The target is an HTH arsR-type domain-containing protein.

Target sequence: MTGGKKNPGVQKTAKTAVRGAKRQKQDALTVARAGLPDDETLYSLAEFFNLFGDTTRVKILCALFRSELCVGDIAELLNLTQSAASHQLRMLRNGKLVKFRREGKTVYYSLDDAHVVSIIGQGMNHVTE

Starting binder sequence: SEREVRSFLRFVEAMQEELARLLRQIVEAEGEDPERAERLFRQLVSLGRFVSREVKEFARAQQ

The two are predicted to dock like this:
């Protein structure tokens, strides 16, 4: 119970302890797996690509390339109810493709640099330089 | 195997580049060629769905 590394009340979670002496003696196999993101990262990657798998979400992203927009503008532009637009924006925010700021009672959405720059920023950066 | 992992990562990287390329082309085409923009738009949506599914399937195979 060298629990200093991990409070091992539940040894079934032993696969979480991975370094040179982790459970699966994965020193050599760990090198192979270090070339691939772990399961949580793969799942997050799949969800990221899925954000582009919806026509409405992609249209929102394209609109936000041109300017910061509030929910009402997005709903009007795409002929959606405000609740449908809000739902899509929440999914995009949870996927870190958009961010928001409040100005008074209005919430404005814009592209989130952390992910957009890494995927689509070069073509768009020519406009913002 | 390590080879399968590297091949999959190459696939994902290529798909990211294609997704980025498609999105740039959509924005460029919207003002000049709406029919082309619409075709590219459909390609982008299909690509996003396809890659998401492929990543999930690969993740499950690693379990």
């Amino acid at each position: 119970m060298t629990g200093g590394k991990k409070n091992p009340g539940v040894q079934k979670t032993a696969k979480t302890a991975v370094r040179g002496a982790k459970r699966q003696k994965q020193d050599a196999l760990t090198v192979a797996r270090a070339g691939l993101p772990d399961d949580e990262t793969l799942y997050s990657l799949a969800e990221f690509f899925n954000l582009f798998g919806d026509t409405t979400r992609v249209k929102i992203l394209c609109a936000l390339f041109r300017s910061e927009l509030c929910v009402g503008d997005i709903a009007e532009l795409l002929n959606l109810t405000q609740s449908a637009a809000s739902h899509q924006l929440r999914m995009l925010r949870n996927g870190k493709l958009v961010k928001f700021r409040r100005e008074g009672k209005t919430v404005y959405y814009s592209l989130d640099d952390a992910h957009v720059v890494s995927i689509i920023g070069q073509g768009m950066n020519h406009v913002t330089e | 195997s390590e080879r399968e992992v590297r091949s999959f990562l190459r696939f994902v990287e290529a798909m990211q580049e294609e997704l980025a390329r498609l999105l740039r082309q959509i924005v460029e085409a919207e003002g000049e060629d709406p029919e082309r923009a619409e075709r590219l738009f459909r390609q982008l949506v299909s690509l996003g769905r396809f890659v998401s599914r492929e990543v999930k399937e690969f993740a499950r195979a690693q379990q």

All structures and binding outcomes here are computed predictions, and none comes from an experiment.

## Step 1: Phe8Tyr

Phe8, in the binder's first helix, has no consistent contact with the target. With Phe8Tyr, the design is predicted to bind far more weakly than the start, and the swap is dropped. The variant cannot be placed reliably on the target, and the contacts do not explain why an added hydroxyl costs so much.

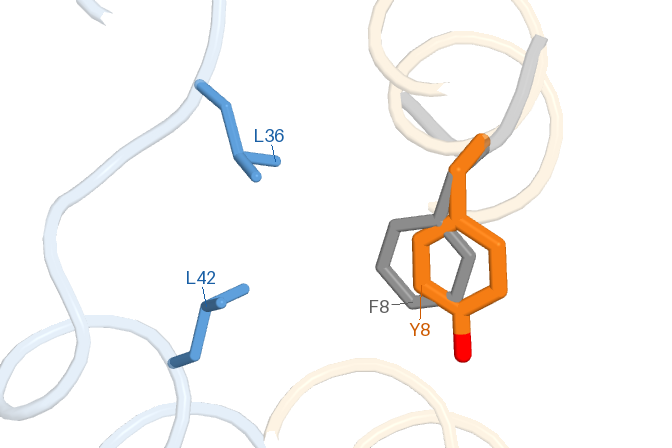
Phe8Tyr overlaid on the starting pose near target Leu36 and Leu42, with the old side chain gray, the new one orange and target residues blue. In every panel, a dashed line is a polar contact in that particular model; the text follows the consensus of the predictions, so the two can differ.

## Step 2: Val45Gln

Val45Gln alters a residue in the binder's second helix that rests against target Gly53, Asp54 and Thr55. Predicted binding is much weaker, so valine stays. Glutamine keeps those neighbors and adds a hydrogen bond to target Thr55, but the binder shifts and its Ser52 no longer packs against target Ala46. A long side chain probably cannot fit here without displacing the helix.

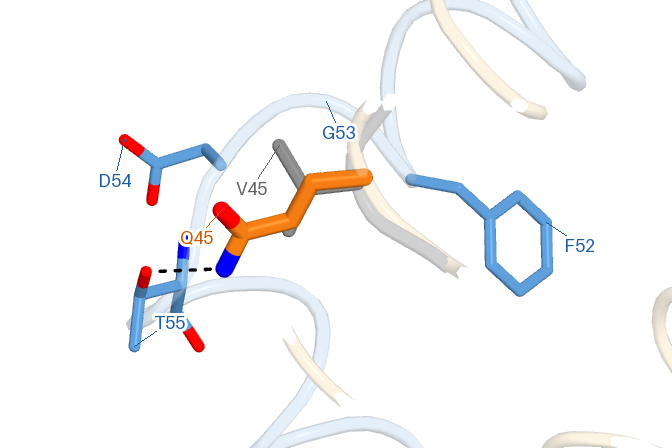
Val45Gln beside target Gly53, Asp54 and Thr55, with the old binder overlaid on the new pose.

## Step 3: Val55Met

Further along the second helix, binder Val55 sits against target Leu42, Leu45 and Ala46. The Val55Met variant is predicted to bind far more weakly and is set aside. No dependable bound arrangement emerges. Methionine is also hydrophobic, so the likely problem is its length, in a spot where binder and target helices lie close together.

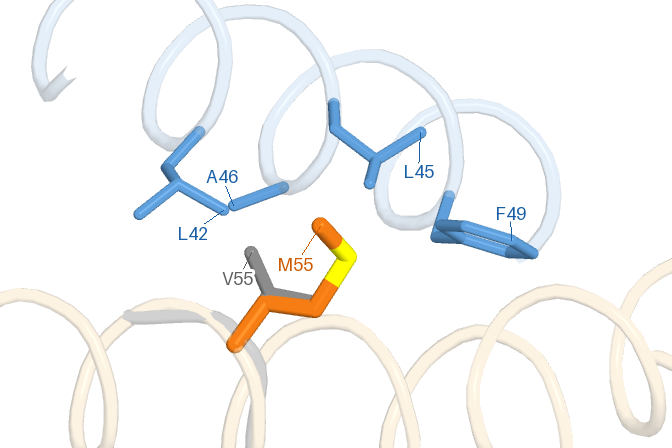
Val55Met overlaid on the earlier pose, with target Leu42, Leu45, Ala46 and Phe49.

## Step 4: Gln16Leu

Gln16, in the binder's first helix, only grazes target Phe49 and Ile119. Gln16Leu leaves predicted binding about the same and is not kept. Leucine lies against target Phe48, Phe49 and Ile120, and binder Phe8 and Met15 gain contacts, while binder Leu23 loses touch with target Ile120. The gains and the loss may offset each other.

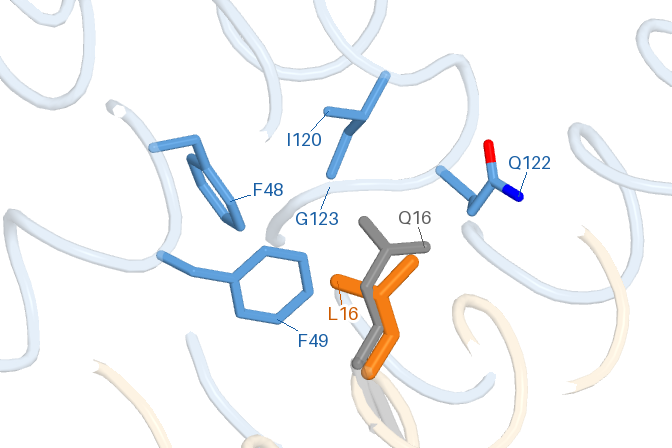
Gln16Leu near target Phe48, Phe49 and Ile120, with the old binder overlaid on the new pose.

## Step 5: Glu30Ala

Glu30Ala removes an acid on the binder's first helix that forms a salt bridge with target Arg66. The result is predicted to bind much more weakly, and glutamate is retained. The variant has no reliable placement on the target, which suggests that the charge pair helps anchor this end of the helix.

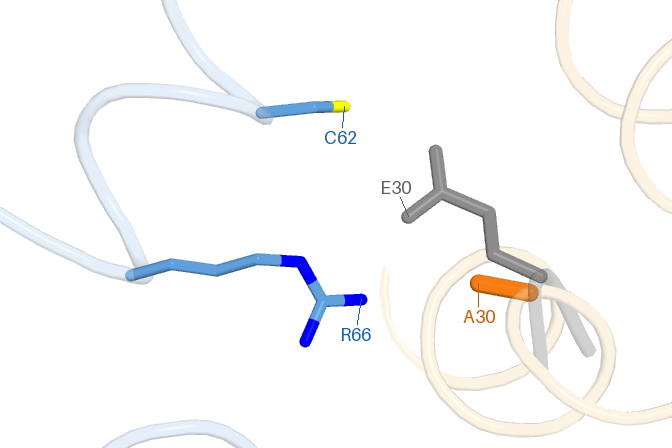
Glu30Ala overlaid on the earlier pose, with target Cys62 and Arg66.

## Step 6: Leu44Arg

Leu44, in the binder's second helix, makes a hydrophobic contact with target Val58. Leu44Arg weakens predicted binding sharply, leaving the start as the best design so far. The modelled complex is too uncertain to show new contacts. A long, charged side chain is probably hard to accommodate against this nonpolar surface.

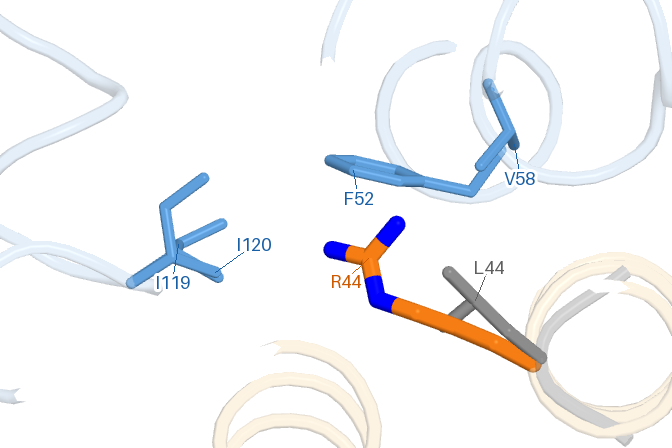
Leu44Arg overlaid on the earlier pose, with target Phe52, Val58, Ile119 and Ile120.

## Step 7: Phe8Ile

Phe8Ile replaces the first-helix ring that has no consistent target contact. This variant is predicted to bind more tightly and becomes the best design so far. Ile8 has no steady partner either, but binder Glu2 and Leu9 now meet target Leu36 and Pro37, respectively. Binder Arg24 gains a hydrogen bond to the backbone of target Ile120, while binder Val55 loses target Leu45. The benefit seems indirect: a smaller side chain may let the helix settle against the target's loop.

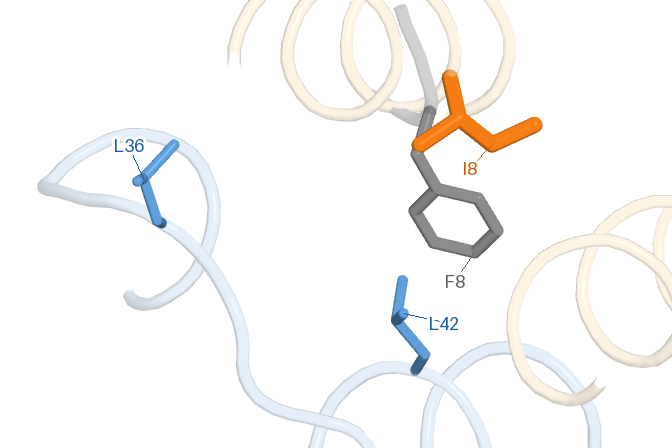
Phe8Ile with target Leu36 and Leu42.

## Step 8: Arg21Gln

Arg21, on the binder's first helix, does not steadily engage the target. Predicted binding is essentially unchanged by Arg21Gln, so arginine stays. Glutamine also finds no partner, and binder Arg24 stops packing against target Ile120. The charge at position 21 appears to matter little.

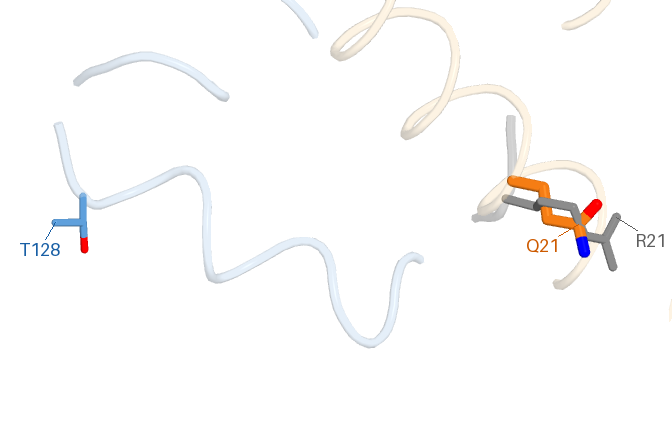
Arg21Gln with target Thr128.

## Step 9: Phe41Glu

In the best design so far, second-helix Phe41 lies against target Val58 and Lys59. With Phe41Glu, the binder is predicted to bind more tightly, and the swap is carried forward. Glutamate gives up target Val58 but still lies along Lys59 and forms a salt bridge with it. Pairing with the lysine's charge is probably worth more than covering it with a ring, even though binder Arg24 loses its contacts with target Ile120.

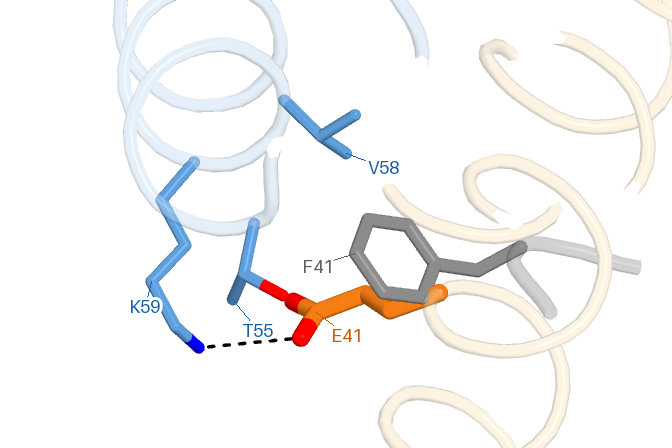
Phe41Glu with target Thr55, Val58 and Lys59.

## Step 10: Val27Ala

Binder Val27, in the first helix, touches target Cys62 and Phe65, and its backbone hydrogen-bonds to target Arg66. The Val27Ala variant is predicted to bind more weakly and is discarded. Alanine only brushes target Phe65, and the binder shifts, bringing its Arg24 against target Met124. Valine's branched side chain likely fills space that a methyl group cannot.

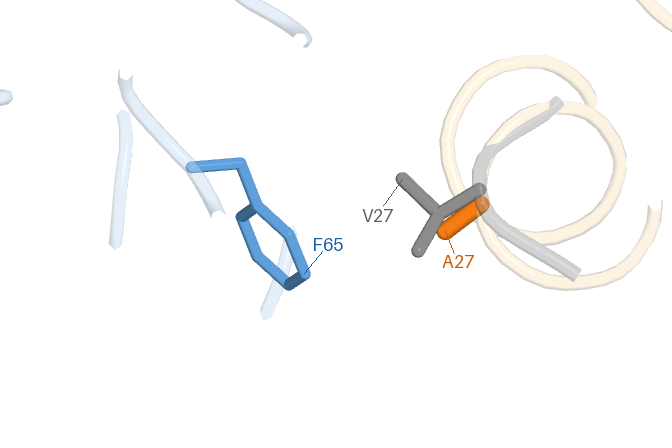
Val27Ala beside target Phe65, with the old binder overlaid on the new pose.

## Step 11: Glu57Asp

Glu57Asp shortens an acid on the binder's second helix that has no regular target contact. The design is predicted to bind about as tightly as before, and the swap is not adopted. Aspartate likewise has no steady partner, which may explain the tolerance. A new hydrogen bond from binder Gln63 to target Tyr43 brings no evident gain.

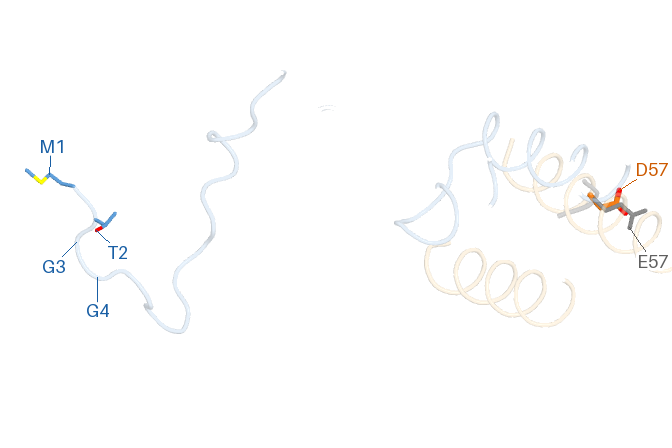
Glu57Asp with target Met1, Thr2, Gly3 and Gly4.

## Step 12: Ala59Ser

Near the end of the second helix, binder Ala59 contacts target Leu42 and Tyr43. Ala59Ser makes little difference to predicted binding, and alanine remains. Serine keeps only target Leu42. The binder shifts, parting its Gln16 from target Leu29 and its Lys56 from target Tyr43. These contacts may contribute little, and serine is probably small enough to fit.

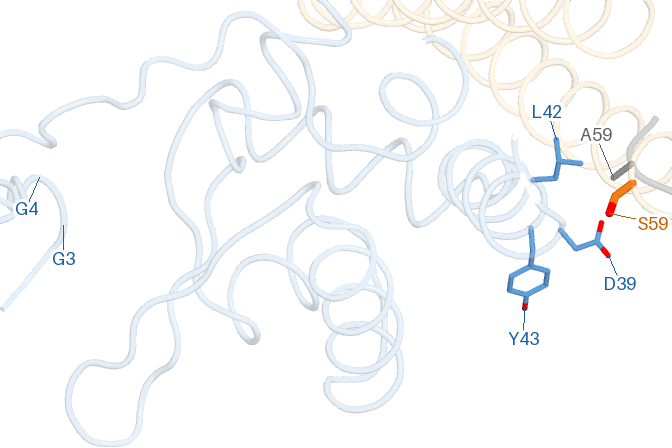
Ala59Ser with target Asp39, Leu42 and Tyr43.

## Step 13: Gln16Leu

Gln16Leu is now made on the binder carrying Ile8 and Glu41, where Gln16 touches target Leu29 and Ile119. Predicted binding holds level, so the swap is left out. Leucine turns to target Phe48 and Phe49, and binder Met15 also reaches Phe49. This looks like an exchange of similarly useful contacts.

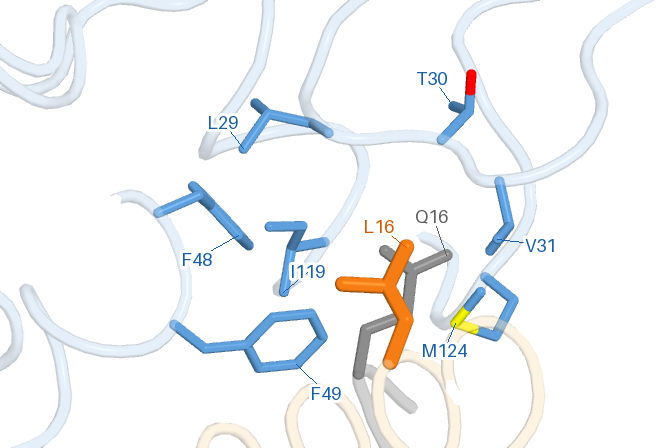
Gln16Leu with target Leu29, Phe48, Phe49 and Ile119.

## Step 14: Glu13Ile

Glu13 in the binder's first helix has no lasting target contact. The Glu13Ile variant is predicted to bind about as well as the best design so far, which stays in place. Isoleucine gains no steady partner, and a shift of the binder separates its Gln16 from target Leu29. Extra hydrophobic surface presumably offers little with nothing to rest against.

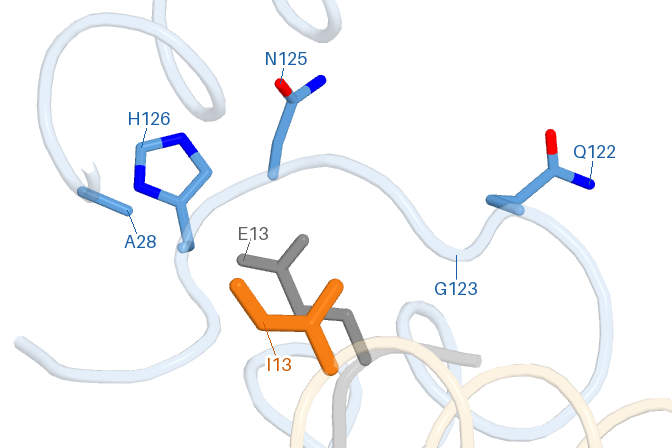
Glu13Ile with target Ala28, Gln122, Asn125 and His126.

## Step 15: Leu23Phe

Leu23Phe enlarges a residue on the binder's first helix that currently touches target Phe65. Tighter binding is predicted, making this the best design so far. The ring keeps target Phe65 and also reaches Leu61, Cys62 and Ile120. It probably fills this hydrophobic recess between target helices more completely than leucine does.

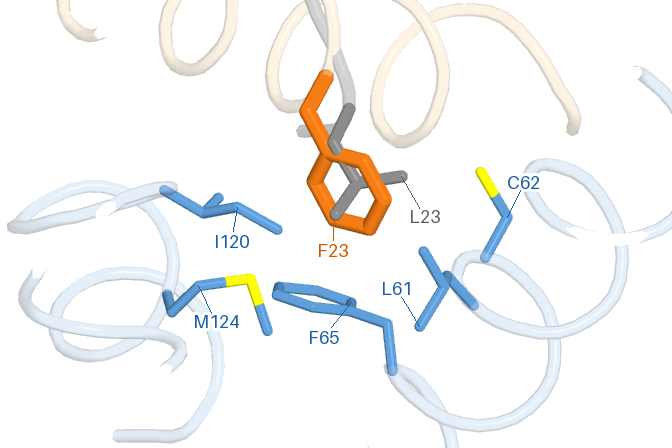
Leu23Phe with target Leu61, Cys62, Phe65 and Ile120.

## Step 16: Val45Pro

Binder Val45 now rests on target Gly53 and Asp54. With Val45Pro, the design is predicted to bind far more weakly, and the swap is rejected. No trustworthy complex is obtained. Proline lacks the backbone NH needed for helical hydrogen bonding, so it likely distorts the second helix where it meets the target.

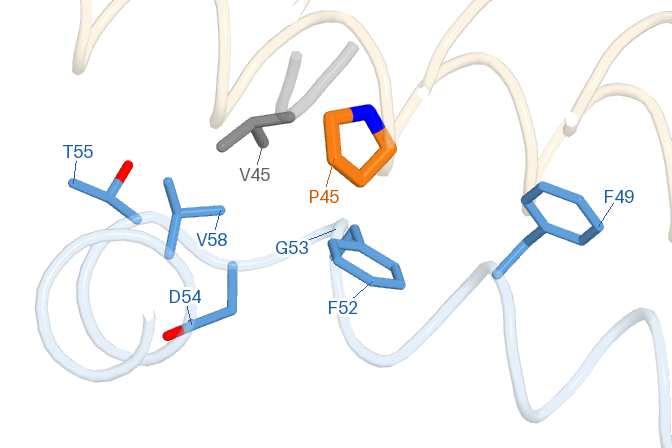
Val45Pro overlaid on the earlier pose, with target Gly53, Asp54, Thr55 and Val58.

## Step 17: Gln16Leu

In the binder carrying Phe23, Gln16 contacts target Phe49 and Ile119 and hydrogen-bonds to the backbone of target Ser118. Gln16Leu again has no clear effect on predicted binding, and glutamine stays. Leucine meets target Phe48 and Phe49, with binder Met15 joining it on Phe49. The added hydrophobic contact may simply balance what glutamine provided.

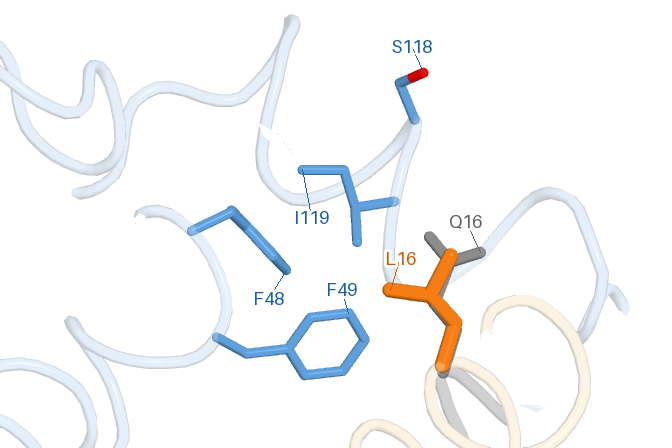
Gln16Leu with target Phe48, Phe49, Ser118 and Ile119.

## Step 18: Val45Ala

Val45Ala trims the binder side chain facing target Gly53 and Asp54. Predicted binding is about equal, and the swap is not carried forward. Alanine keeps both contacts, and binder Glu41 now touches target Val58. Taken with the glutamine and proline results, this suggests that the site needs a compact residue that leaves the helix intact.

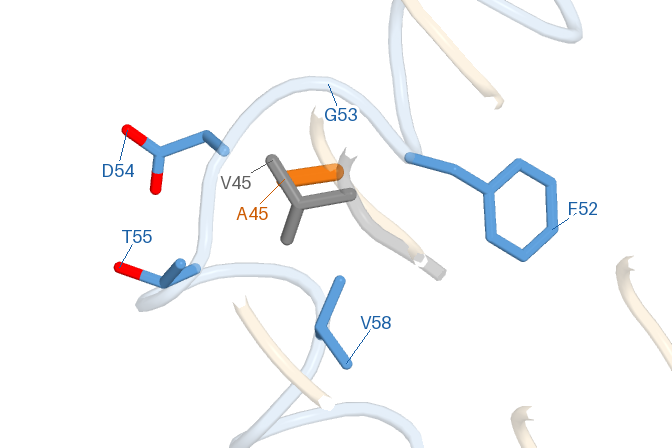
Val45Ala with target Gly53, Asp54, Thr55 and Val58.

## The final design

The best design overall combines Phe8Ile, Phe41Glu and Leu23Phe. It is predicted to bind far more tightly than the start, and its interface is modelled with confidence.

Final binder sequence: SEREVRSILRFVEAMQEELARLFRQIVEAEGEDPERAERLERQLVSLGRFVSREVKEFARAQQ

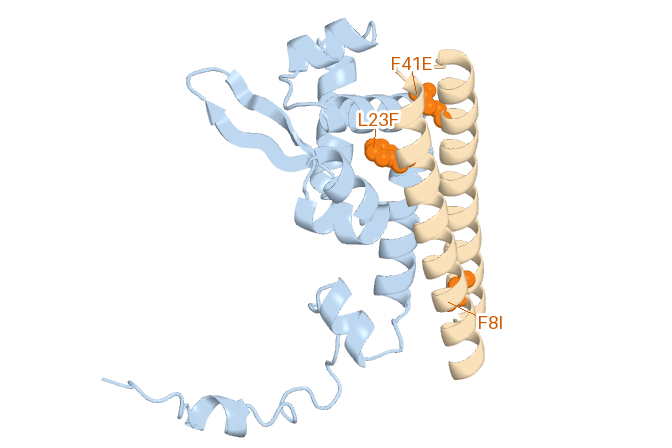
The whole final complex, with the target pale blue, the binder pale orange and the side chains changed from the start as orange spheres.

## What this target wants from a binder

The predictions favor two helices with a well-fitted hydrophobic face. On the binder's first helix, position 23 does better with phenylalanine than leucine against target Leu61, Cys62, Phe65 and Ile120, and position 27 prefers valine's bulk to alanine. On the second, leucine at 44 suits target Val58, and valine at 55 suits target Leu42 and Ala46. Binder Val12, Leu19, Val51 and Ser52 surround target Phe49, though no swap tests them.

Acids are favored opposite the target's basic residues: binder Glu30 pairs with target Arg66, and binder Glu41 with target Lys59. Binder position 45 accepts valine or alanine beside the target's Gly53. At binder position 8, isoleucine is favored over phenylalanine or tyrosine, apparently through its effect on other contacts.

The predictions argue against glutamine or proline at binder position 45, methionine at 55, arginine at 44, tyrosine at 8 and alanine at 27 or 30. The swaps tried at 13, 16, 21, 57 and 59 change little, and position 16 shows that new hydrophobic contacts alone do not ensure tighter predicted binding.